# Minibinder mutations against a Sphingorhabdus endonuclease

The target was a DNA/RNA non-specific endonuclease from Sphingorhabdus.

Target sequence: MVRSGGYNFSRDFEGRSGPASGELRLQPNQKRSRSAQRNAGKPDRKPSDHGGHLIAREFGGPEIPENHIAQDAKINRGAYRRLENGWKKALKRGKKVEVEIIPKYTGNSRRPDYIEVKYKVNGKPHRTTVPNIRKGK

Starting binder sequence: QSPAEEDELLRRKIRVLQKIMDGEPLTPEERALSREAARFLVRFLREVMGLTRAQIRADMEREGLGEYLDVIDEQ

A model of the two together, with the target as the first chain:
Amino acid sequence: MVRSGGYNFSRDFEGRSGPASGELRLQPNQKRSRSAQRNAGKPDRKPSDHGGHLIAREFGGPEIPENHIAQDAKINRGAYRRLENGWKKALKRGKKVEVEIIPKYTGNSRRPDYIEVKYKVNGKPHRTTVPNIRKGK
Amino acid sequence: QSPAEEDELLRRKIRVLQKIMDGEPLTPEERALSREAARFLVRFLREVMGLTRAQIRADMEREGLGEYLDVIDEQ
């Protein structure tokens, strides 16, 4: 287990990103220029995949390998974005948001099949499954 | 079913969806699960992604799921 940015991260036995958990907070000045500057130099253009954050930068998610997974850009970023927007709205209203984000794998694949997202808003539990399917164009 | 069995079934449904979208043939076991996998996809697109019925239909046709369009109207 690694604690970073105020969150807990783990790896499984294969060294793949495991659960990320903690209480969310807003970080309003994160990431505006860093991503443009840091993305130079590695043209690893998988057709549909991006290195997505388990805990987004807007919540203070750290730039460590344990906070990244291979995600399909269309479905997972769409669904994941909607979850994050809901959490941001709850935080802006003064609500406590706690998350546990669990990538799930088959065999030796380093690309998760789905992401199980468990979260609480003022202690009320919610659960969402985000399939990590590669969509066509 | 135990939690481990439910997770395995979900992974199998997701793999079936991926194979369909990639144009790969299904095994008989995968074929038997394919309609349940389509139901899962429709529920996800409606409830999590917030897509309309028309958007779900268009998405499923684009992705090779045309034979499962009737599941959109099951709920």

Every structure and binding outcome described here was computed, and none was measured.

## Helix 1 and the adjoining loop

Predicted affinity improved after R11A+M21F. In the binder's first helix, R11 had rested against target D113 and Y114, whereas alanine only grazed them and T106. F21 kept methionine's contact with target I133 and also reached K135. The ring may have covered this loop more fully, although neither mutation was tested alone. The variant became the working design.

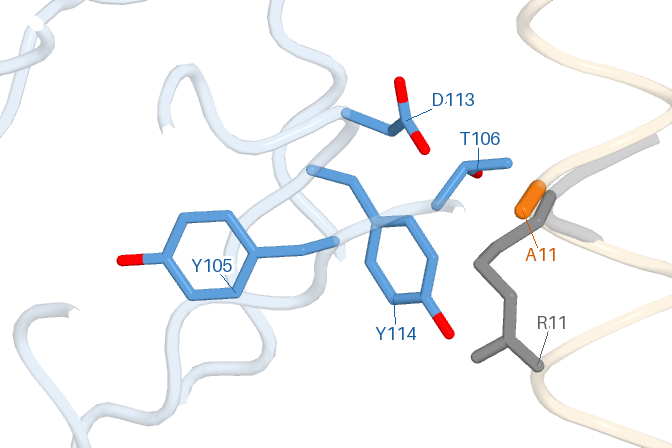
R11A beside target Y105, T106, D113 and Y114, with the old side chain in gray, the new one in orange and target residues in blue. Only one of the repeated predictions is pictured each time, with dashes for its possible hydrogen bonds; a bond that most other predictions lack is treated as absent in the text.

With Q18Y+F21D, the binder likely ranked below the working design. Y18 exchanged glutamine's hydrogen bond to the target's R134 backbone for bonds to R111 and the backbones of D113 and N132. D21 left target I133 and K135 to form a salt bridge with K137. Binder L10 and I14 also lost packing, and D7 switched from target K104 to R127, suggesting that the new polar contacts came at the cost of a shifted helix.

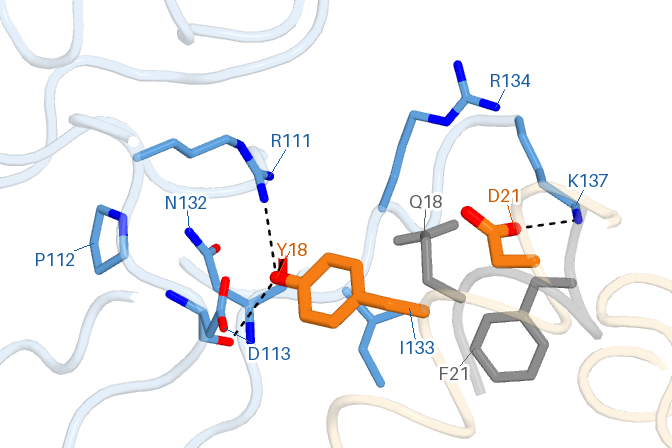
Q18Y+F21D among target R111, D113, N132, I133, R134 and K137.

D7E+G23E made little difference to predicted binding and was not kept. E7 retained the salt bridge with target K104 and no longer lay near the like-charged E116, but lost its hydrogen bonds to Y114. In the loop after helix 1, E23 added a salt bridge with target K137. These gains and losses may have cancelled, or each may have mattered little.

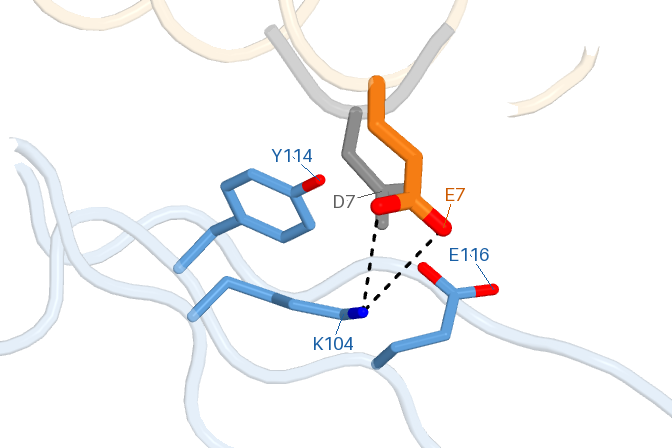
D7E beside target K104, Y114 and E116.

The binding outlook for A11N was likely negative. Where alanine had made only glancing contact, asparagine hydrogen-bonded to target T106 and lay against D113 and Y114. These added contacts do not explain the decline, though an amide can lose more by shedding water than it recovers from one hydrogen bond. Alanine stayed.

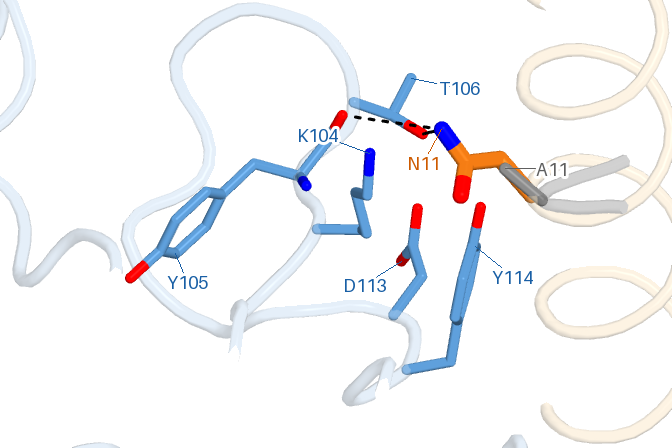
A11N beside target K104, Y105, T106, D113 and Y114.

## Helix 2 and partner positions in helix 1

For the I20K+M49K variant, the predicted strength of binding shrank. Binder position 20 had no stable target contact as either residue. In helix 2, M49 had lain on G78 and A79 of a target helix, whereas lysine kept only A79 and brought a positive charge near target K135. Repulsion and reduced packing were plausible causes, though an indirect effect of I20K could not be excluded.

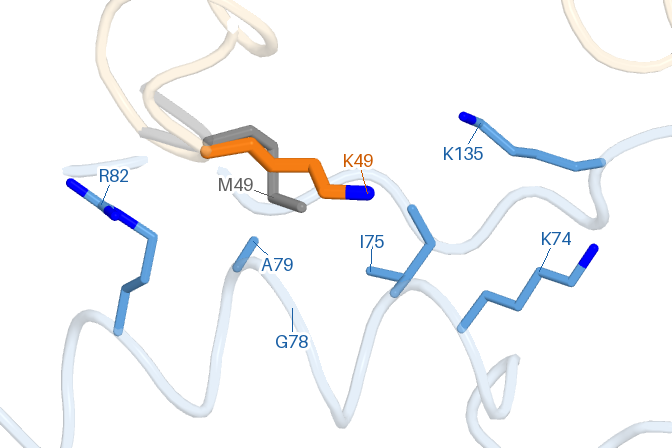
M49K near target I75, G78, A79, R82 and K135.

Predicted affinity fell sharply after F44N. The binder's phenylalanine had spanned target I75, A79 and P131, a nonpolar patch formed where a helix meets a strand. Asparagine kept P131 and bonded to the T129 backbone, but reached neither helical residue. This single mutation suggested that a hydrogen bond was a poor substitute for covering the patch.

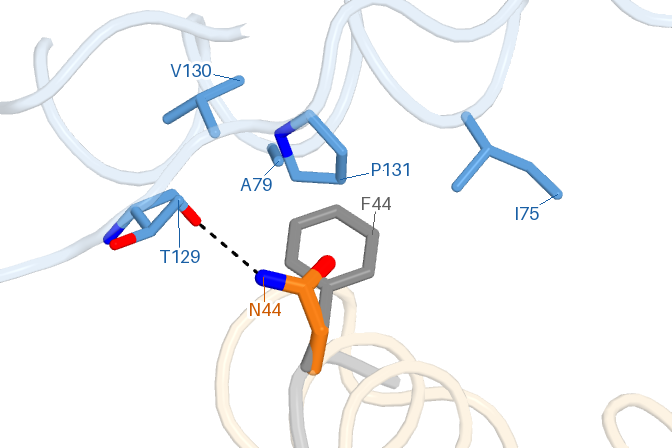
F44N among target I75, A79, T129, V130 and P131.

With L10I+F44V, the binder likely ranked far below the working design. I10 touched target Y114 as leucine had, while V44 retained P131 but lost I75 and A79. Since valine is nonpolar yet lost the same contacts as asparagine, position 44 appeared to need reach as well as hydrophobicity. Isoleucine, which is less suited to helices than leucine, may have added to the loss.

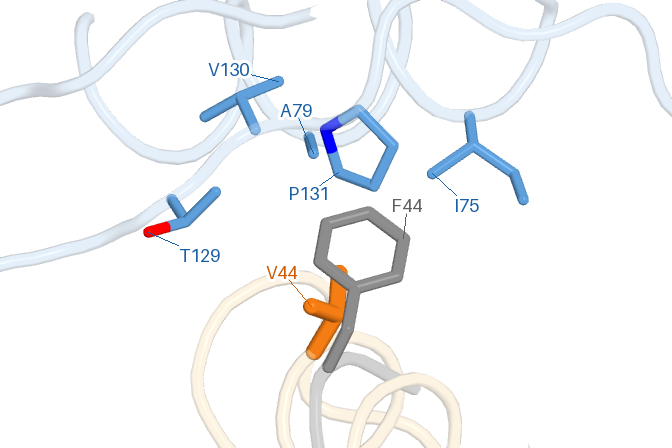
F44V among target I75, A79, T129, V130 and P131.

## Around the target's C-terminal loop and its neighbouring strands

F21E made predicted binding weaker. Glutamate formed a salt bridge with target K135 but gave up the ring's packing on both that lysine and I133. Exposed charge pairs compete with water, and nonpolar contact with this loop seemed to be worth more, in keeping with the earlier variant containing F21D.

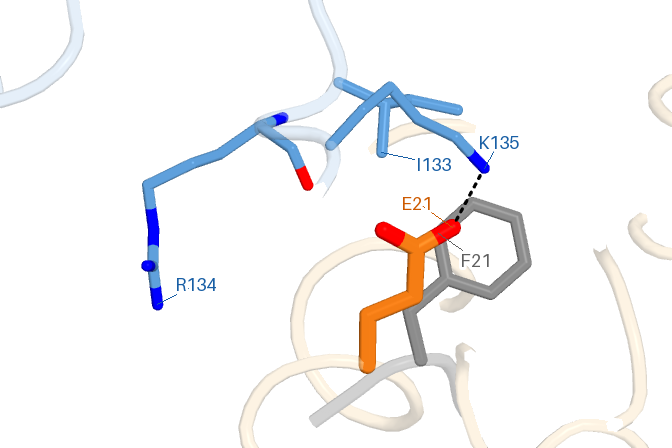
F21E beside target I133, R134 and K135.

The binding outlook for V48E+D59I was likely very negative. At binder position 48, glutamate kept the contact with target T128 and the backbone hydrogen bond to R82, but lost valine's packing on A79. In helix 3, I59 abandoned aspartate's salt bridge with target K135, and binder E63 ceased to pack on that lysine. Either a charge beside the nonpolar patch or a looser hold on K135 could have been responsible.

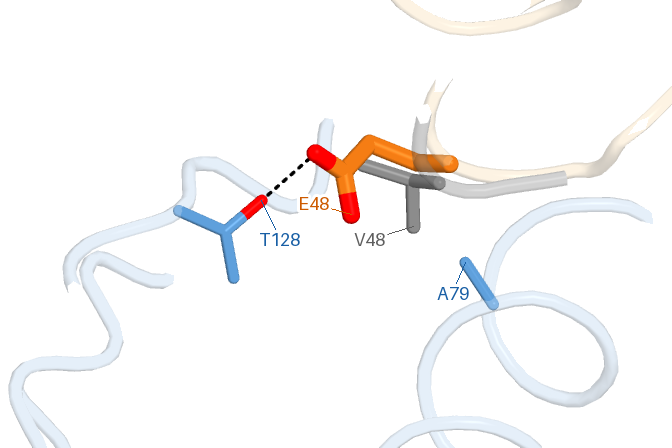
V48E beside target A79 and T128.

For the G23H variant, the predicted strength of binding persisted. Neither glycine nor histidine made lasting contact with the target from this binder loop. Together with the variant containing G23E, this suggested a tolerant, peripheral position, and glycine was retained.

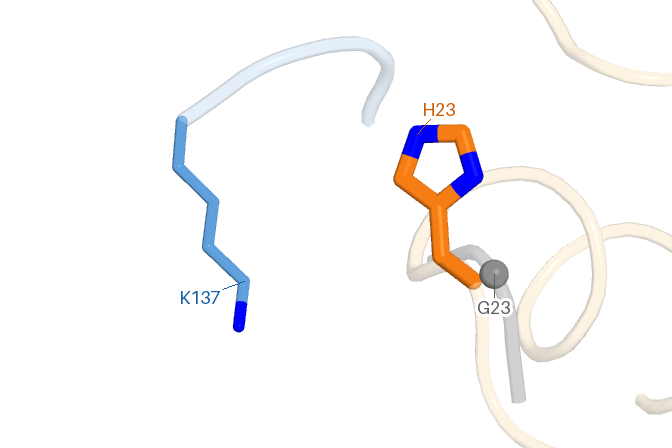
G23H near target K137.

Predicted affinity dropped greatly after L10F+F44L. Binder L10 had touched target Y114, and F44 had covered I75, A79 and P131, but the variant could not be placed reliably on the target, so its contacts were unknown. Crowding at position 10 and incomplete coverage at 44 were both possible, the latter agreeing with the other replacements of F44.

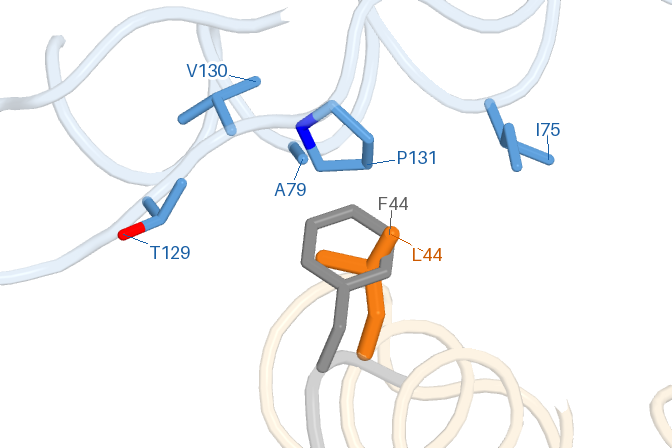
F44L with target I75, A79, T129, V130 and P131.

With L10M, the binder likely ranked above the working design. Methionine preserved the contact with target Y114 and extended to T129, while binder Q18 gained packing on target I133. A flexible, unbranched side chain may have fitted across the two strand residues more readily than leucine did. L10M was carried forward.

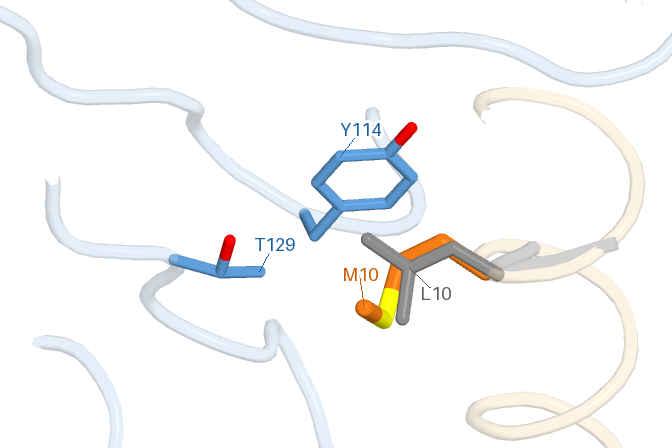
L10M beside target Y114 and T129.

## The faces of helices 1 and 2 along the target strands

M10I+A11Y made predicted binding much weaker. Isoleucine kept target Y114 but lost T129, undoing methionine's added reach. Despite its size, Y11 packed only on target D113. Binder D7 also lost packing on target K104, and binder R15 lost its hydrogen bond to T106. A poorly accommodated tyrosine could have compounded the loss of methionine, but the two effects were not separated.

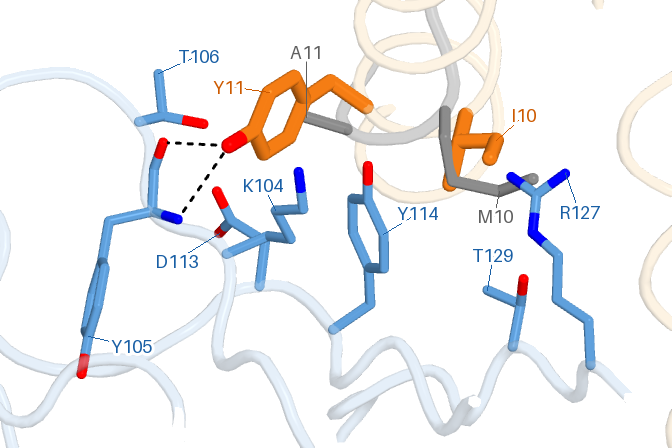
M10I+A11Y among target K104, T106, D113, Y114 and T129.

The binding outlook for I14R+F21K was likely very negative. Binder I14 had sat on target Y114 and P131, and F21 on I133 and K135. The variant yielded no dependable binding arrangement, leaving the cause uncertain. Both mutations replaced a nonpolar contact residue with a positive charge, which would be expected to hinder packing and, at position 21, to repel target K135.

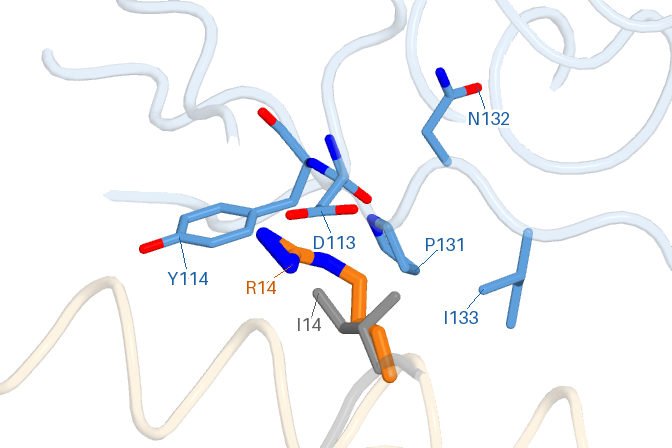
I14R, laid onto the earlier design's pose, beside target D113, Y114, P131, N132 and I133.

For the R15E+F40W variant, the predicted strength of binding shrank considerably. Binder R15 had hydrogen-bonded to target T106 and formed a salt bridge with D113, whereas glutamate held neither. In helix 2, W40 touched the same target residues as phenylalanine, T129 and P131, while binder V48 lost its contact with A79. The charge reversal near an aspartate and the added ring bulk were both possible causes.

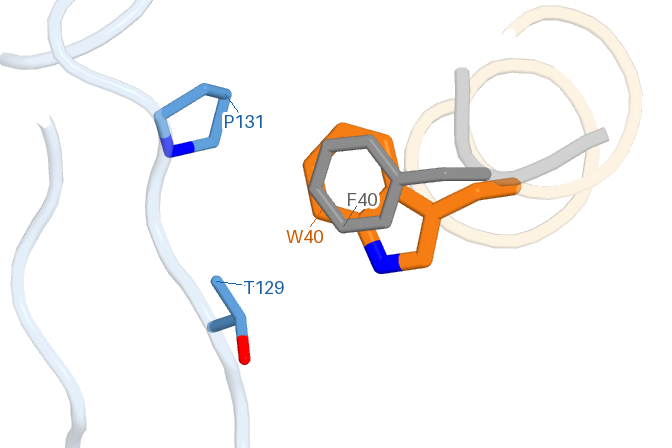
F40W beside target T129 and P131.

Predicted affinity was greatly reduced after A11L+Q18W. L11 packed on target K104, Y105, D113 and Y114, but could offer their polar groups no side-chain hydrogen bond. W18 kept target I133 while exchanging its hold on R134 for contact with D113 and a bond to the N132 backbone. Binder R15 lost its bond to T106, F21 its packing on K135, and V48 its backbone bond to R82. As with Q18Y, an aromatic residue at 18 accompanied changes elsewhere, perhaps reflecting a displaced binder.

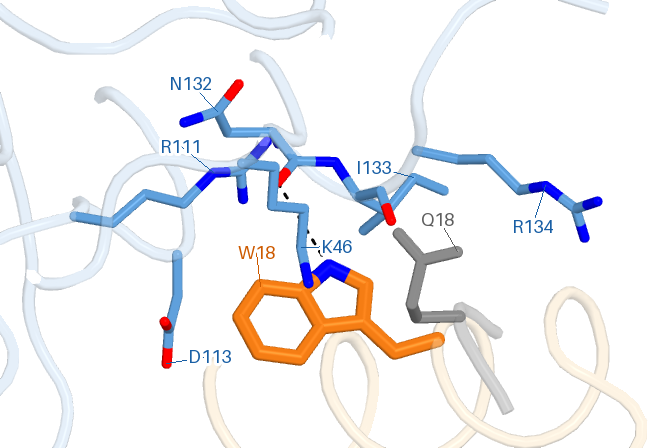
Q18W among target R111, D113, N132, I133 and R134.

With A11H+V48L, the binder likely ranked above the working design. H11 packed on the same four target residues as leucine had, and also hydrogen-bonded to T106, D113 and the Y105 backbone, although binder R15 lost its bond to T106. A compact polar ring may have satisfied this site more completely than the other residues tried. L48 kept target A79 and the backbone bond to R82, trading T128 for nonpolar L83. Either mutation could have supplied the gain, and both were adopted.

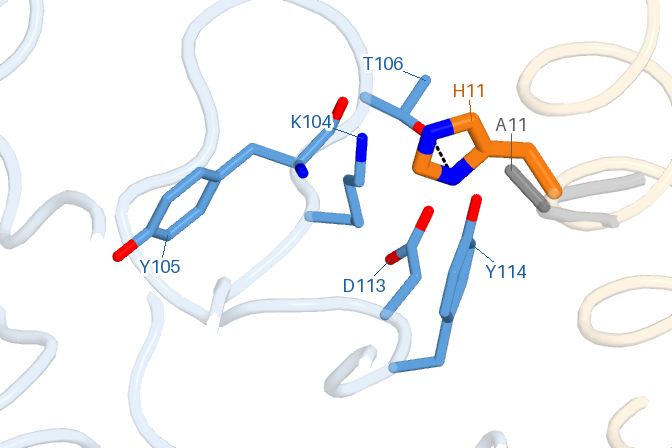
A11H among target K104, Y105, T106, D113 and Y114.

## Helices 2 and 3

M49L+E63L made predicted binding much weaker. Binder M49 had extended across target G78, A79 and R82, whereas leucine reached only A79. In helix 3, L63 still touched target K135 but could not reproduce glutamate's hydrogen bond to the G136 backbone. Binder Q18 and F21 also lost packing on I133 and K135, respectively. The hold on both the target helix and the loop appeared to loosen, and the variant was set aside.

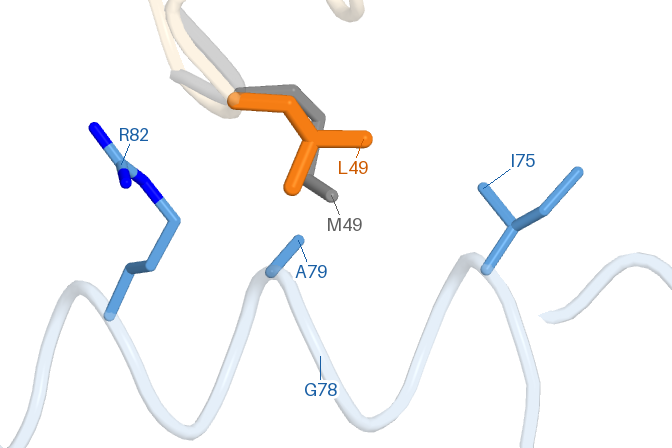
M49L beside target I75, G78, A79 and R82.

## The resulting interface

The best design carried L10M+R11H+M21F+V48L relative to the start. It was predicted to bind far better than the starting binder, and its interface was modelled with confidence.

Final binder sequence: QSPAEEDELMHRKIRVLQKIFDGEPLTPEERALSREAARFLVRFLRELMGLTRAQIRADMEREGLGEYLDVIDEQ

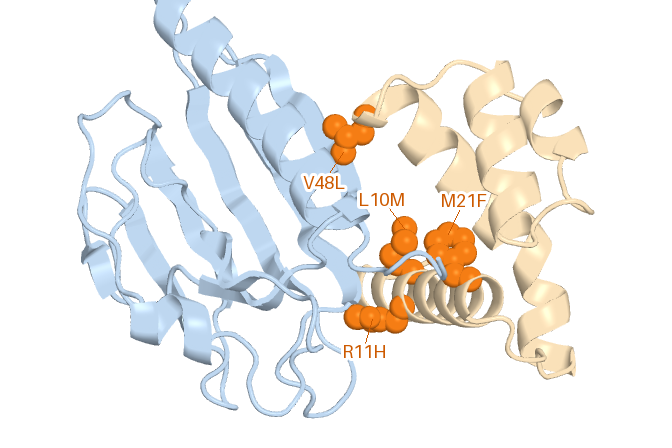
The whole final complex, with the target in pale blue, the binder in pale orange and the side chains that differ from the start as orange spheres.

The predictions favored nonpolar coverage of the target's helix and neighbouring strands. The clearest case was binder F44 across target I75, A79 and P131, since every variant with a smaller residue there fared much worse. Around it, the best design placed F40 on T129 and P131, L48 on A79 and L83, and the long, flexible M49 along G78, A79 and R82. In helix 1, methionine was favored at position 10 over Y114 and T129, beside a nonpolar I14 on Y114 and P131. Binder L17 and the aromatic F21 covered target I133.

Polar residues appeared useful where they matched specific target groups: D7 with K104 and Y114, H11 with Y105, T106 and D113, Q18 with the R134 backbone, D59 with K135, and E63 with the G136 backbone. Support for these came from the modelled contacts and paired mutations, so their individual contributions remained uncertain.

The predictions disfavored shrinking F44, placing glutamate at 21 or asparagine at 11 and, less conclusively, introducing charges at 14, 48 or 49, large aromatics at 18, or a negative charge at 15. Overall, they favored preserving nonpolar packing over exchanging it for an extra salt bridge or hydrogen bond.